The target is holo-[acyl-carrier-protein] synthase from Pseudomonadota.

Target sequence: MIFGIGTDICDIRRLRATYARRGERFAEKVLGPQELEVFRYRLAKVEARGLSYLATRFSAKEAFSKAIGTGMRTPMSWRACQILNARSGKPEIRLHGPLAAWFEAQGLRAHVSVTDETDYAASFVVVETQET

Starting binder sequence: SEEDRKRIKEAIDEVMKELDKELGLPPAQADLVRKLLEMVPNVYPGSPEYILRLIRLLGEDFKPEIKKVLARLAQ

Structure prediction before any mutation:
Amino acid sequence: MIFGIGTDICDIRRLRATYARRGERFAEKVLGPQELEVFRYRLAKVEARGLSYLATRFSAKEAFSKAIGTGMRTPMSWRACQILNARSGKPEIRLHGPLAAWFEAQGLRAHVSVTDETDYAASFVVVETQET
Amino acid sequence: SEEDRKRIKEAIDEVMKELDKELGLPPAQADLVRKLLEMVPNVYPGSPEYILRLIRLLGEDFKPEIKKVLARLAQ
Repeated sequence: MIFGIGTDICDIRRLRATYARRGERFAEKVLGPQELEVFRYRLAKVEARGLSYLATRFSAKEAFSKAIGTGMRTPMSWRACQILNARSGKPEIRLHGPLAAWFEAQGLRAHVSVTDETDYAASFVVVETQET
Repeated sequence: SEEDRKRIKEAIDEVMKELDKELGLPPAQADLVRKLLEMVPNVYPGSPEYILRLIRLLGEDFKPEIKKVLARLAQ
């Protein structure tokens, strides 16, 4: 049963401008610890790939916040919702702290998809009640 | 299957056509939205009817996001 859905389109150019002004403090606000490791690695290799990574995660977290119906307000927060790649390369949502507890107590399951091109990242999230 | 893939493709085409008709969708945004809609069967393996429903719901949900992008491009 569908609990909620969310979509987002993120302008990478605007995100790049924000990063240029605020630096790593911006990324640290948005990304959790495991995401930051990936971000820093990619950024050091090719700046554009690092910024695209940040944009896809920003976008997916916005979409997730819409899918659960809270927006970016408690229990939702940027760092409590990490989007990490499985071994297959598939992005998966990993929740932490009070957000994780809330989500589990609701009996919910999430699906995420992201894509990007030079100037834009886009995402959707589908949240459903769990079934076995 | 092959029939289900055709039905899904037709639903995506219909959603993309409606988005373009209603909003005037630029190629970059059209490519992004189409790619995401094409991922639905991979992300959510279920009945064809449920996949078709998700595609239509996501299409509607993308409208305000596309409007925001178009407003910025008009500046």

All structures and binding outcomes here are computational predictions, and none has been measured.

## Variant 1: position 65

The starting binder is the first working design, and p.Glu65Asp shortens an acidic side chain on its helix 3. Glu65 touches target Thr7, Asp8 and Ile9 and forms a salt bridge with Lys66.

The modelled interface holds steady. Asp65 keeps the bridge and hydrogen-bonds to target Thr7 and the Asp8 backbone, so either acid seems to fit. Glu65 stays.

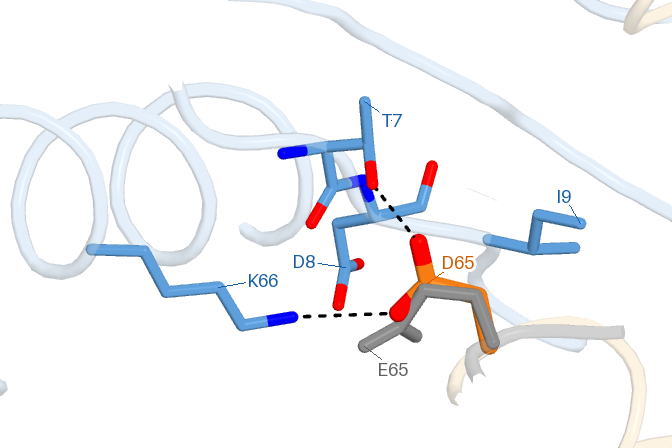
Binder p.Glu65Asp, with the old side chain in gray, the new one in orange, and target Thr7, Asp8, Ile9 and Lys66 in blue. These views use one predicted model apiece and draw its polar contacts as dashes; the description keeps to bonds found in a majority of the models.

## Variant 2: position 72

Further along helix 3, p.Arg72Met replaces an arginine that rests against the target's similarly charged Arg14.

This leaves the modelled interface about the same. Met72 still touches Arg14, suggesting that the charge repulsion costs little. The substitution is not kept.

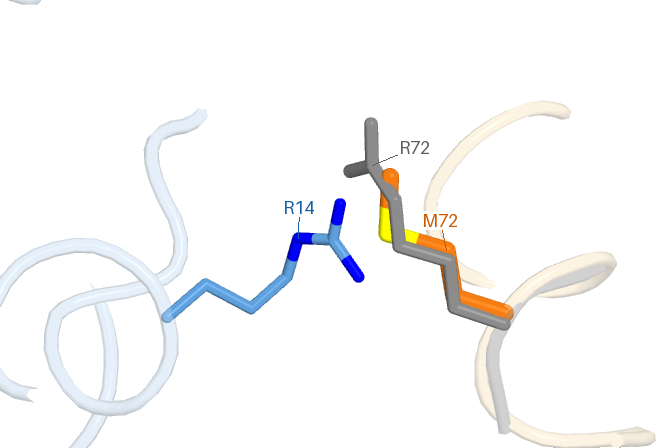
Binder p.Arg72Met beside target Arg14.

## Variant 3: position 44

In the loop between binder helices 2 and 3, p.Tyr44His replaces a tyrosine that touches and hydrogen-bonds to target Glu128.

The modelled interface deteriorates sharply. His44 hydrogen-bonds to target His111 and Glu128, so local contacts do not explain the drop. Helix 2 may shift, since binder Leu32 loses target Thr115 and Asp116. Tyr44 stays.

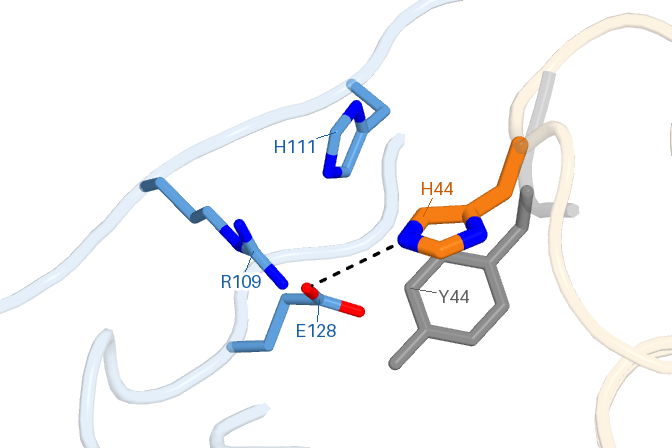
Binder p.Tyr44His with target Arg109, His111 and Glu128.

## Variant 4: positions 32, 54 and 72

Here p.Leu32Glu on helix 2 joins p.Leu54Tyr and p.Arg72Lys on helix 3. Leu32 lies against target Thr115, Asp116, Glu117, Tyr120 and Ala122. Leu54 meets target Ile2 and Val126, and Arg72 meets Arg14.

The modelled interface deteriorates severely, and the binder can no longer be placed reliably. An acid beside target Asp116 and Glu117 could be repelled, or the tyrosine could be too bulky, but the effects cannot be separated. All are dropped.

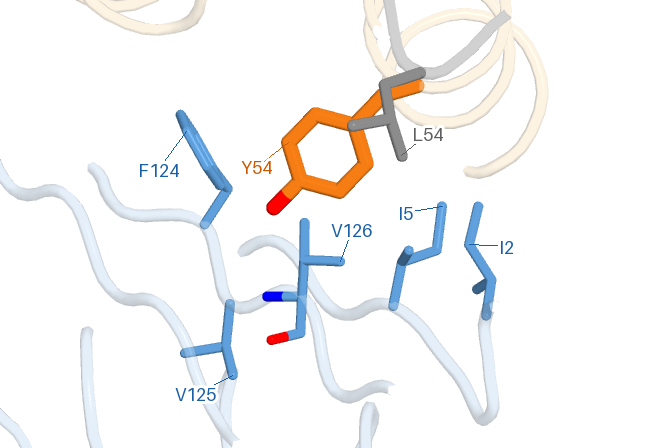
Binder p.Leu54Tyr, laid onto the working design's pose, with target Ile2, Ile5, Phe124 and Val126.

## Variant 5: positions 36, 43 and 69

This variant combines p.Leu36Tyr and p.Val43Leu on helix 2 with p.Val69Met on helix 3. Leu36 spans the target strands at Ser113 to Thr115 and Ala122 to Phe124. Val43 touches target His111 and Phe124, while Val69 touches Ile9 and Tyr120.

A large deterioration of the modelled interface rules the set out. Leu43 and Met69 keep the same partners, but Tyr36 reaches target Thr7 and loses Ser113 to Thr115 and Ala122. The ring may fit poorly, though it is not tested alone.

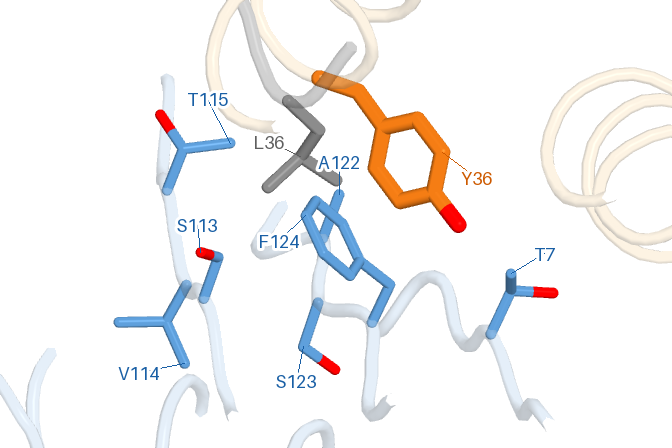
Binder p.Leu36Tyr with target Thr7, Ser113 to Thr115 and Ala122 to Phe124.

## Variant 6: positions 39, 50 and 58

Next come p.Met39Arg on helix 2 and p.Tyr50Phe and p.Leu58Phe on helix 3. Met39 only grazes target Ser113 to Thr115. Tyr50 touches target Ile2 and hydrogen-bonds to its backbone, and Leu58 sits against target Ile5 and Phe124.

The modelled interface deteriorates greatly, leaving no dependable binding geometry. The added charge, the missing hydroxyl or crowding at position 58 could each contribute. None is carried forward.

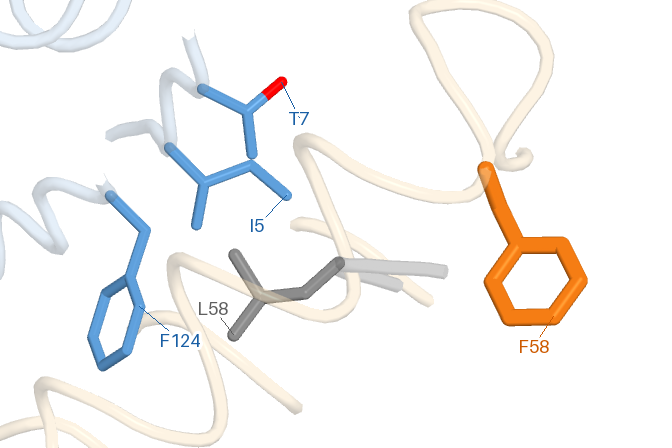
Binder p.Leu58Phe, laid onto the working design's pose, with target Ile5, Thr7 and Phe124.

## Variant 7: position 29

On helix 2, p.Gln29Phe puts an aromatic ring where glutamine touches target Tyr120.

Overall, the modelled interface is little changed. Phe29 adds contact with target Ile9, while hydrogen bonds rearrange around the binder's Val43, Tyr44 and Tyr50. Gains and losses may cancel, and Gln29 stays.

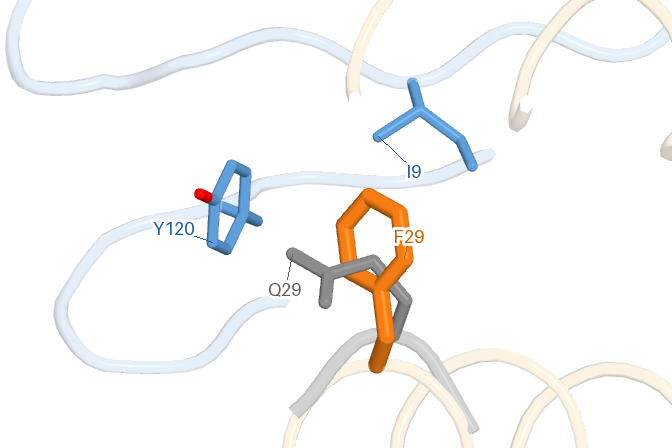
Binder p.Gln29Phe with target Ile9 and Tyr120.

## Variant 8: position 28

The substitution p.Ala28Val enlarges a helix 2 residue that scarcely reaches Glu117, in a target loop.

The modelled interface improves. Val28 rests against Glu117, probably because its larger side chain closes a gap. Elsewhere, binder Arg53 gains target Ile2, although binder Gln29 and Leu32 lose some contact. This becomes the working design.

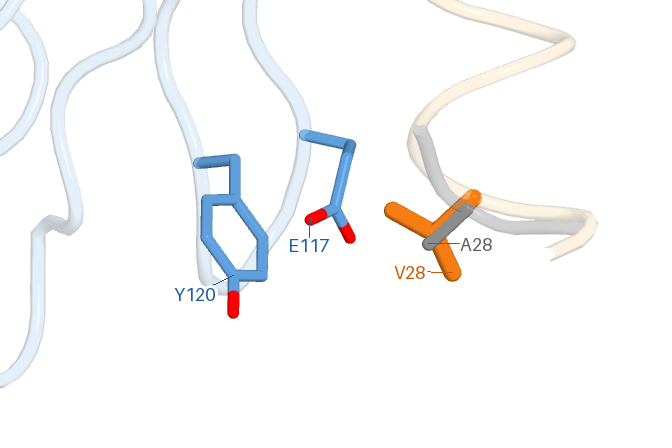
Binder p.Ala28Val with target Glu117 and Tyr120.

## Variant 9: positions 28, 31 and 44

Now p.Val28Gln and p.Asp31Lys on helix 2 accompany p.Tyr44Val in the loop. In the working design, Val28 touches target Glu117, Asp31 has no consistent partner, and Tyr44 lies against target His111 and Glu128.

Together they improve the modelled interface. Gln28 touches target Glu117, Asp119 and Tyr120, hydrogen-bonding to the side chain and backbone of Asp119. Binder Lys31 and the existing Lys35 both form salt bridges with Glu117, while Val44 meets target His111 and Val126.

A better polar and charge match to the acidic target loop is a plausible reason, although no single substitution can take the credit. All three enter the working design.

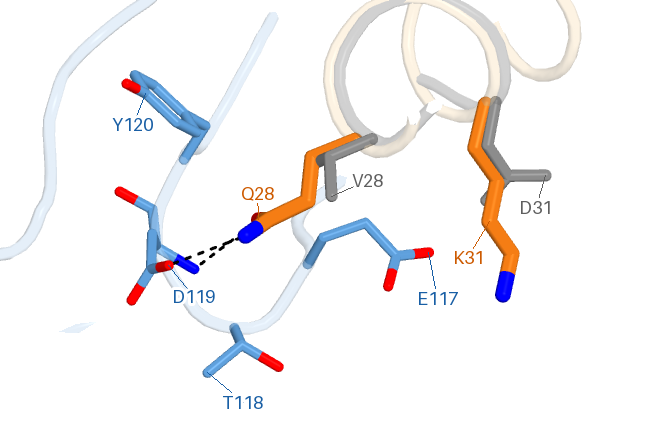
Binder p.Val28Gln and p.Asp31Lys with target Glu117 to Tyr120.

## Variant 10: positions 36, 61 and 65

This time p.Leu36Tyr comes with p.Asp61Gln and p.Glu65Lys on helix 3. Leu36 spans the target strands around Val114 and Ser123. Asp61 touches target Ile5 and hydrogen-bonds to Thr7, and Glu65 pairs with target Lys66.

The modelled interface deteriorates. Gln61 still hydrogen-bonds to Thr7, but Tyr36 loses much of leucine's footprint, and Lys65 puts a positive charge beside target Lys66. Poorer packing and repulsion may both matter. The set is discarded.

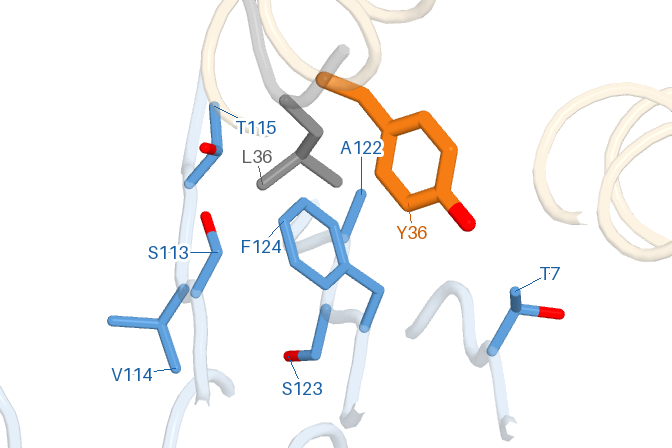
Binder p.Leu36Tyr among target Thr7, Ser113 to Thr115 and Ala122 to Phe124.

## Variant 11: position 28

With p.Gln28Tyr, a ring replaces the amide that hydrogen-bonds to target Asp119 and touches Glu117 and Tyr120.

The swap makes the modelled interface deteriorate. Tyr28 only brushes the target loop and the hydrogen bonds vanish, suggesting that this site rewards flexible polar reach over sheer bulk. Gln28 stays.

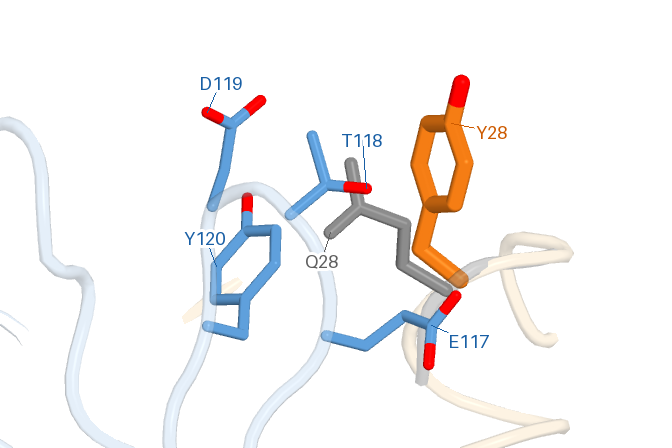
Binder p.Gln28Tyr with target Glu117 to Tyr120.

## Variant 12: position 35

On helix 2, p.Lys35His replaces a lysine that forms a salt bridge with target Glu117.

The modelled interface stays level. His35 gives up the bridge and touches target Thr115. Binder Lys31 still pairs with Glu117, which may make the loss tolerable. The working design keeps Lys35.

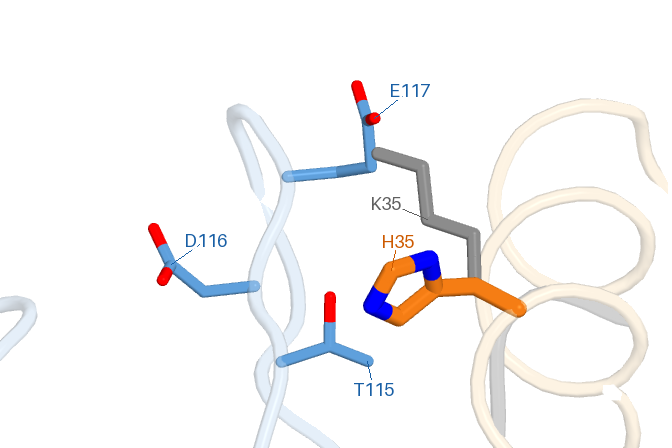
Binder p.Lys35His with target Thr115, Asp116 and Glu117.

## Variant 13: positions 29, 32 and 57

Helix 2 receives p.Gln29Ile and p.Leu32Ile, and helix 3 receives p.Leu57Glu. Gln29 touches target Tyr120, and Leu32 covers target Thr115 to Glu117, Tyr120 and Ala122. Leu57 just skims target Ile2 and Ile5.

There is little net change in the modelled interface. Ile29 adds target Ile9, Ile32 keeps every partner except Asp116, and Glu57 remains peripheral. The main hydrophobic packing seems preserved. None is adopted.

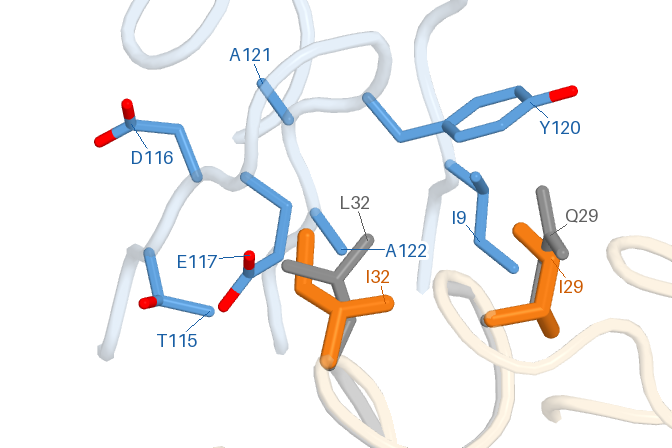
Binder p.Leu32Ile and p.Gln29Ile with target Ile9, Thr115 to Glu117 and Tyr120 to Ala122.

## Variant 14: positions 17, 28 and 32

Here p.Lys17Glu on helix 1 joins p.Gln28Glu and p.Leu32Ile. Lys17 has no lasting contact with the target, Gln28 hydrogen-bonds to target Asp119, and Leu32 sits among target Thr115 to Glu117, Tyr120 and Ala122.

The modelled interface neither improves nor deteriorates appreciably. Glu17 stays unengaged, and Ile32 retains most contacts. Glu28 hydrogen-bonds to the target backbone from Thr118 to Tyr120, perhaps offsetting repulsion from Asp119. The working design stands.

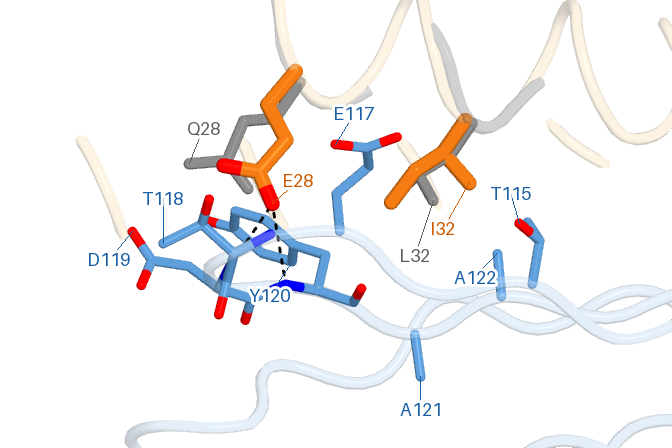
Binder p.Leu32Ile and p.Gln28Glu with target Thr115 and Glu117 to Ala122.

## Variant 15: positions 40, 43 and 69

Three valines change through p.Val40Phe, p.Val43Ile and p.Val69Thr. On helix 2, Val40 and Val43 meet target Phe124, with Val43 also contacting His111. On helix 3, Val69 touches target Ile9 and Tyr120.

The modelled interface deteriorates steeply. Phe40 adds target Val126 and Ile43 keeps its neighbours, but Thr69 disengages. Crowding near Phe124 or lost hydrophobic contact at position 69 could be responsible. The valines stay.

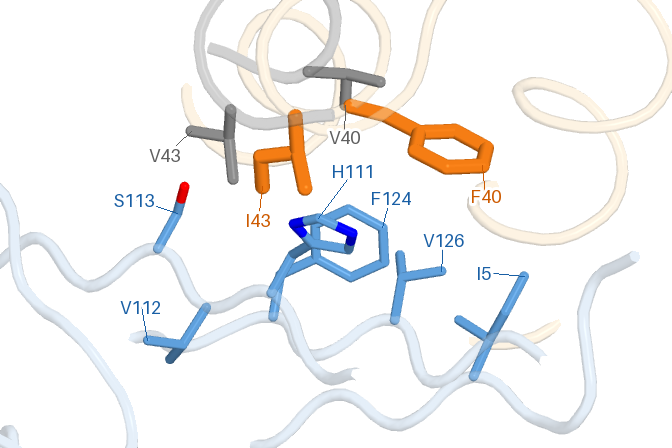
Binder p.Val43Ile and p.Val40Phe with target Ile5, His111 to Ser113, Phe124 and Val126.

## Variant 16: position 73

Near the end of helix 3, p.Leu73Ser replaces a leucine in glancing contact with target Tyr120.

The modelled interface is essentially unchanged. Ser73 only grazes target Asp11, Arg13 and Tyr120, so this position probably contributes little. Leu73 stays.

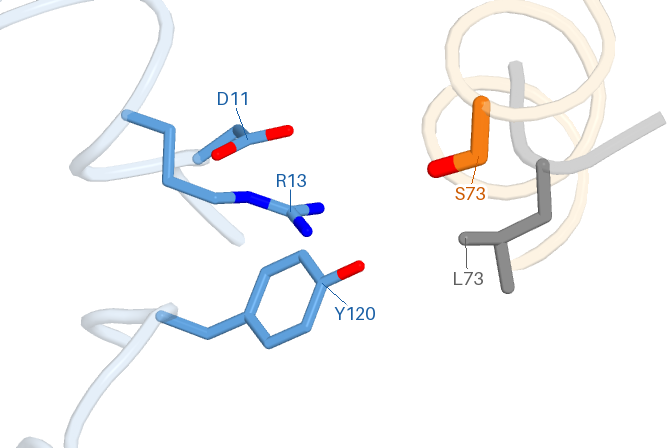
Binder p.Leu73Ser with target Asp11, Arg13 and Tyr120.

## What the predictions favor

The best design is variant 9, which differs from the start by p.Ala28Gln, p.Asp31Lys and p.Tyr44Val. Its modelled interface is greatly improved over the start and is confidently predicted.

Final binder sequence: SEEDRKRIKEAIDEVMKELDKELGLPPQQAKLVRKLLEMVPNVVPGSPEYILRLIRLLGEDFKPEIKKVLARLAQ

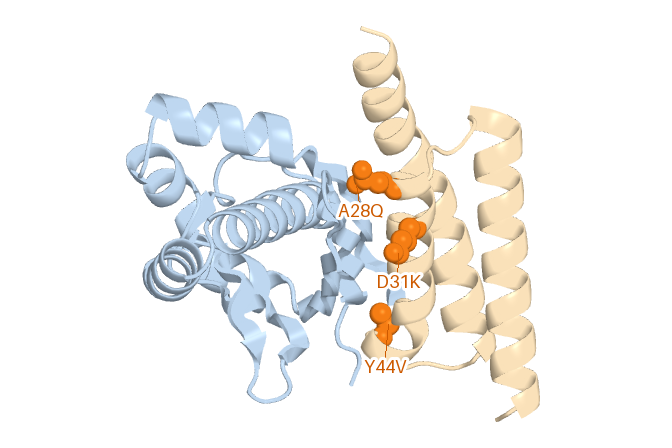
The final complex, with the target in pale blue, the binder in pale orange, and p.Ala28Gln, p.Asp31Lys and p.Tyr44Val as orange spheres.

The predictions favor a hydrophobic binder face laid across the target's strands. Binder Leu32, Leu36, Val40 and Val43 cover the region around target Thr115, Ala122 and Phe124. Binder Leu54, Leu58, Phe62 and Val69 follow target Ile2, Ile5, Thr7 and Ile9. Isoleucine is tolerated at binder position 32, and valine is accommodated at 44.

Around that face, they favor polar side chains matched to their surroundings. The target's acidic loop at Glu117 and Asp119 suits a flexible hydrogen-bonding residue at binder position 28 (glutamine or glutamate), with lysine nearby at 31. Binder Asp61 hydrogen-bonds to target Thr7, and either acid at binder position 65 pairs with target Lys66. Binder positions 17, 29, 35, 57, 72 and 73 each accept a replacement with little effect.

The clearest things to avoid in the binder are tyrosine at 28 and histidine at 44, each tested alone. Aromatic rings at 36, 40, 54 or 58, an acid at 32, lysine at 65 and threonine at 69 also look unfavorable, though that evidence comes only from combined substitutions.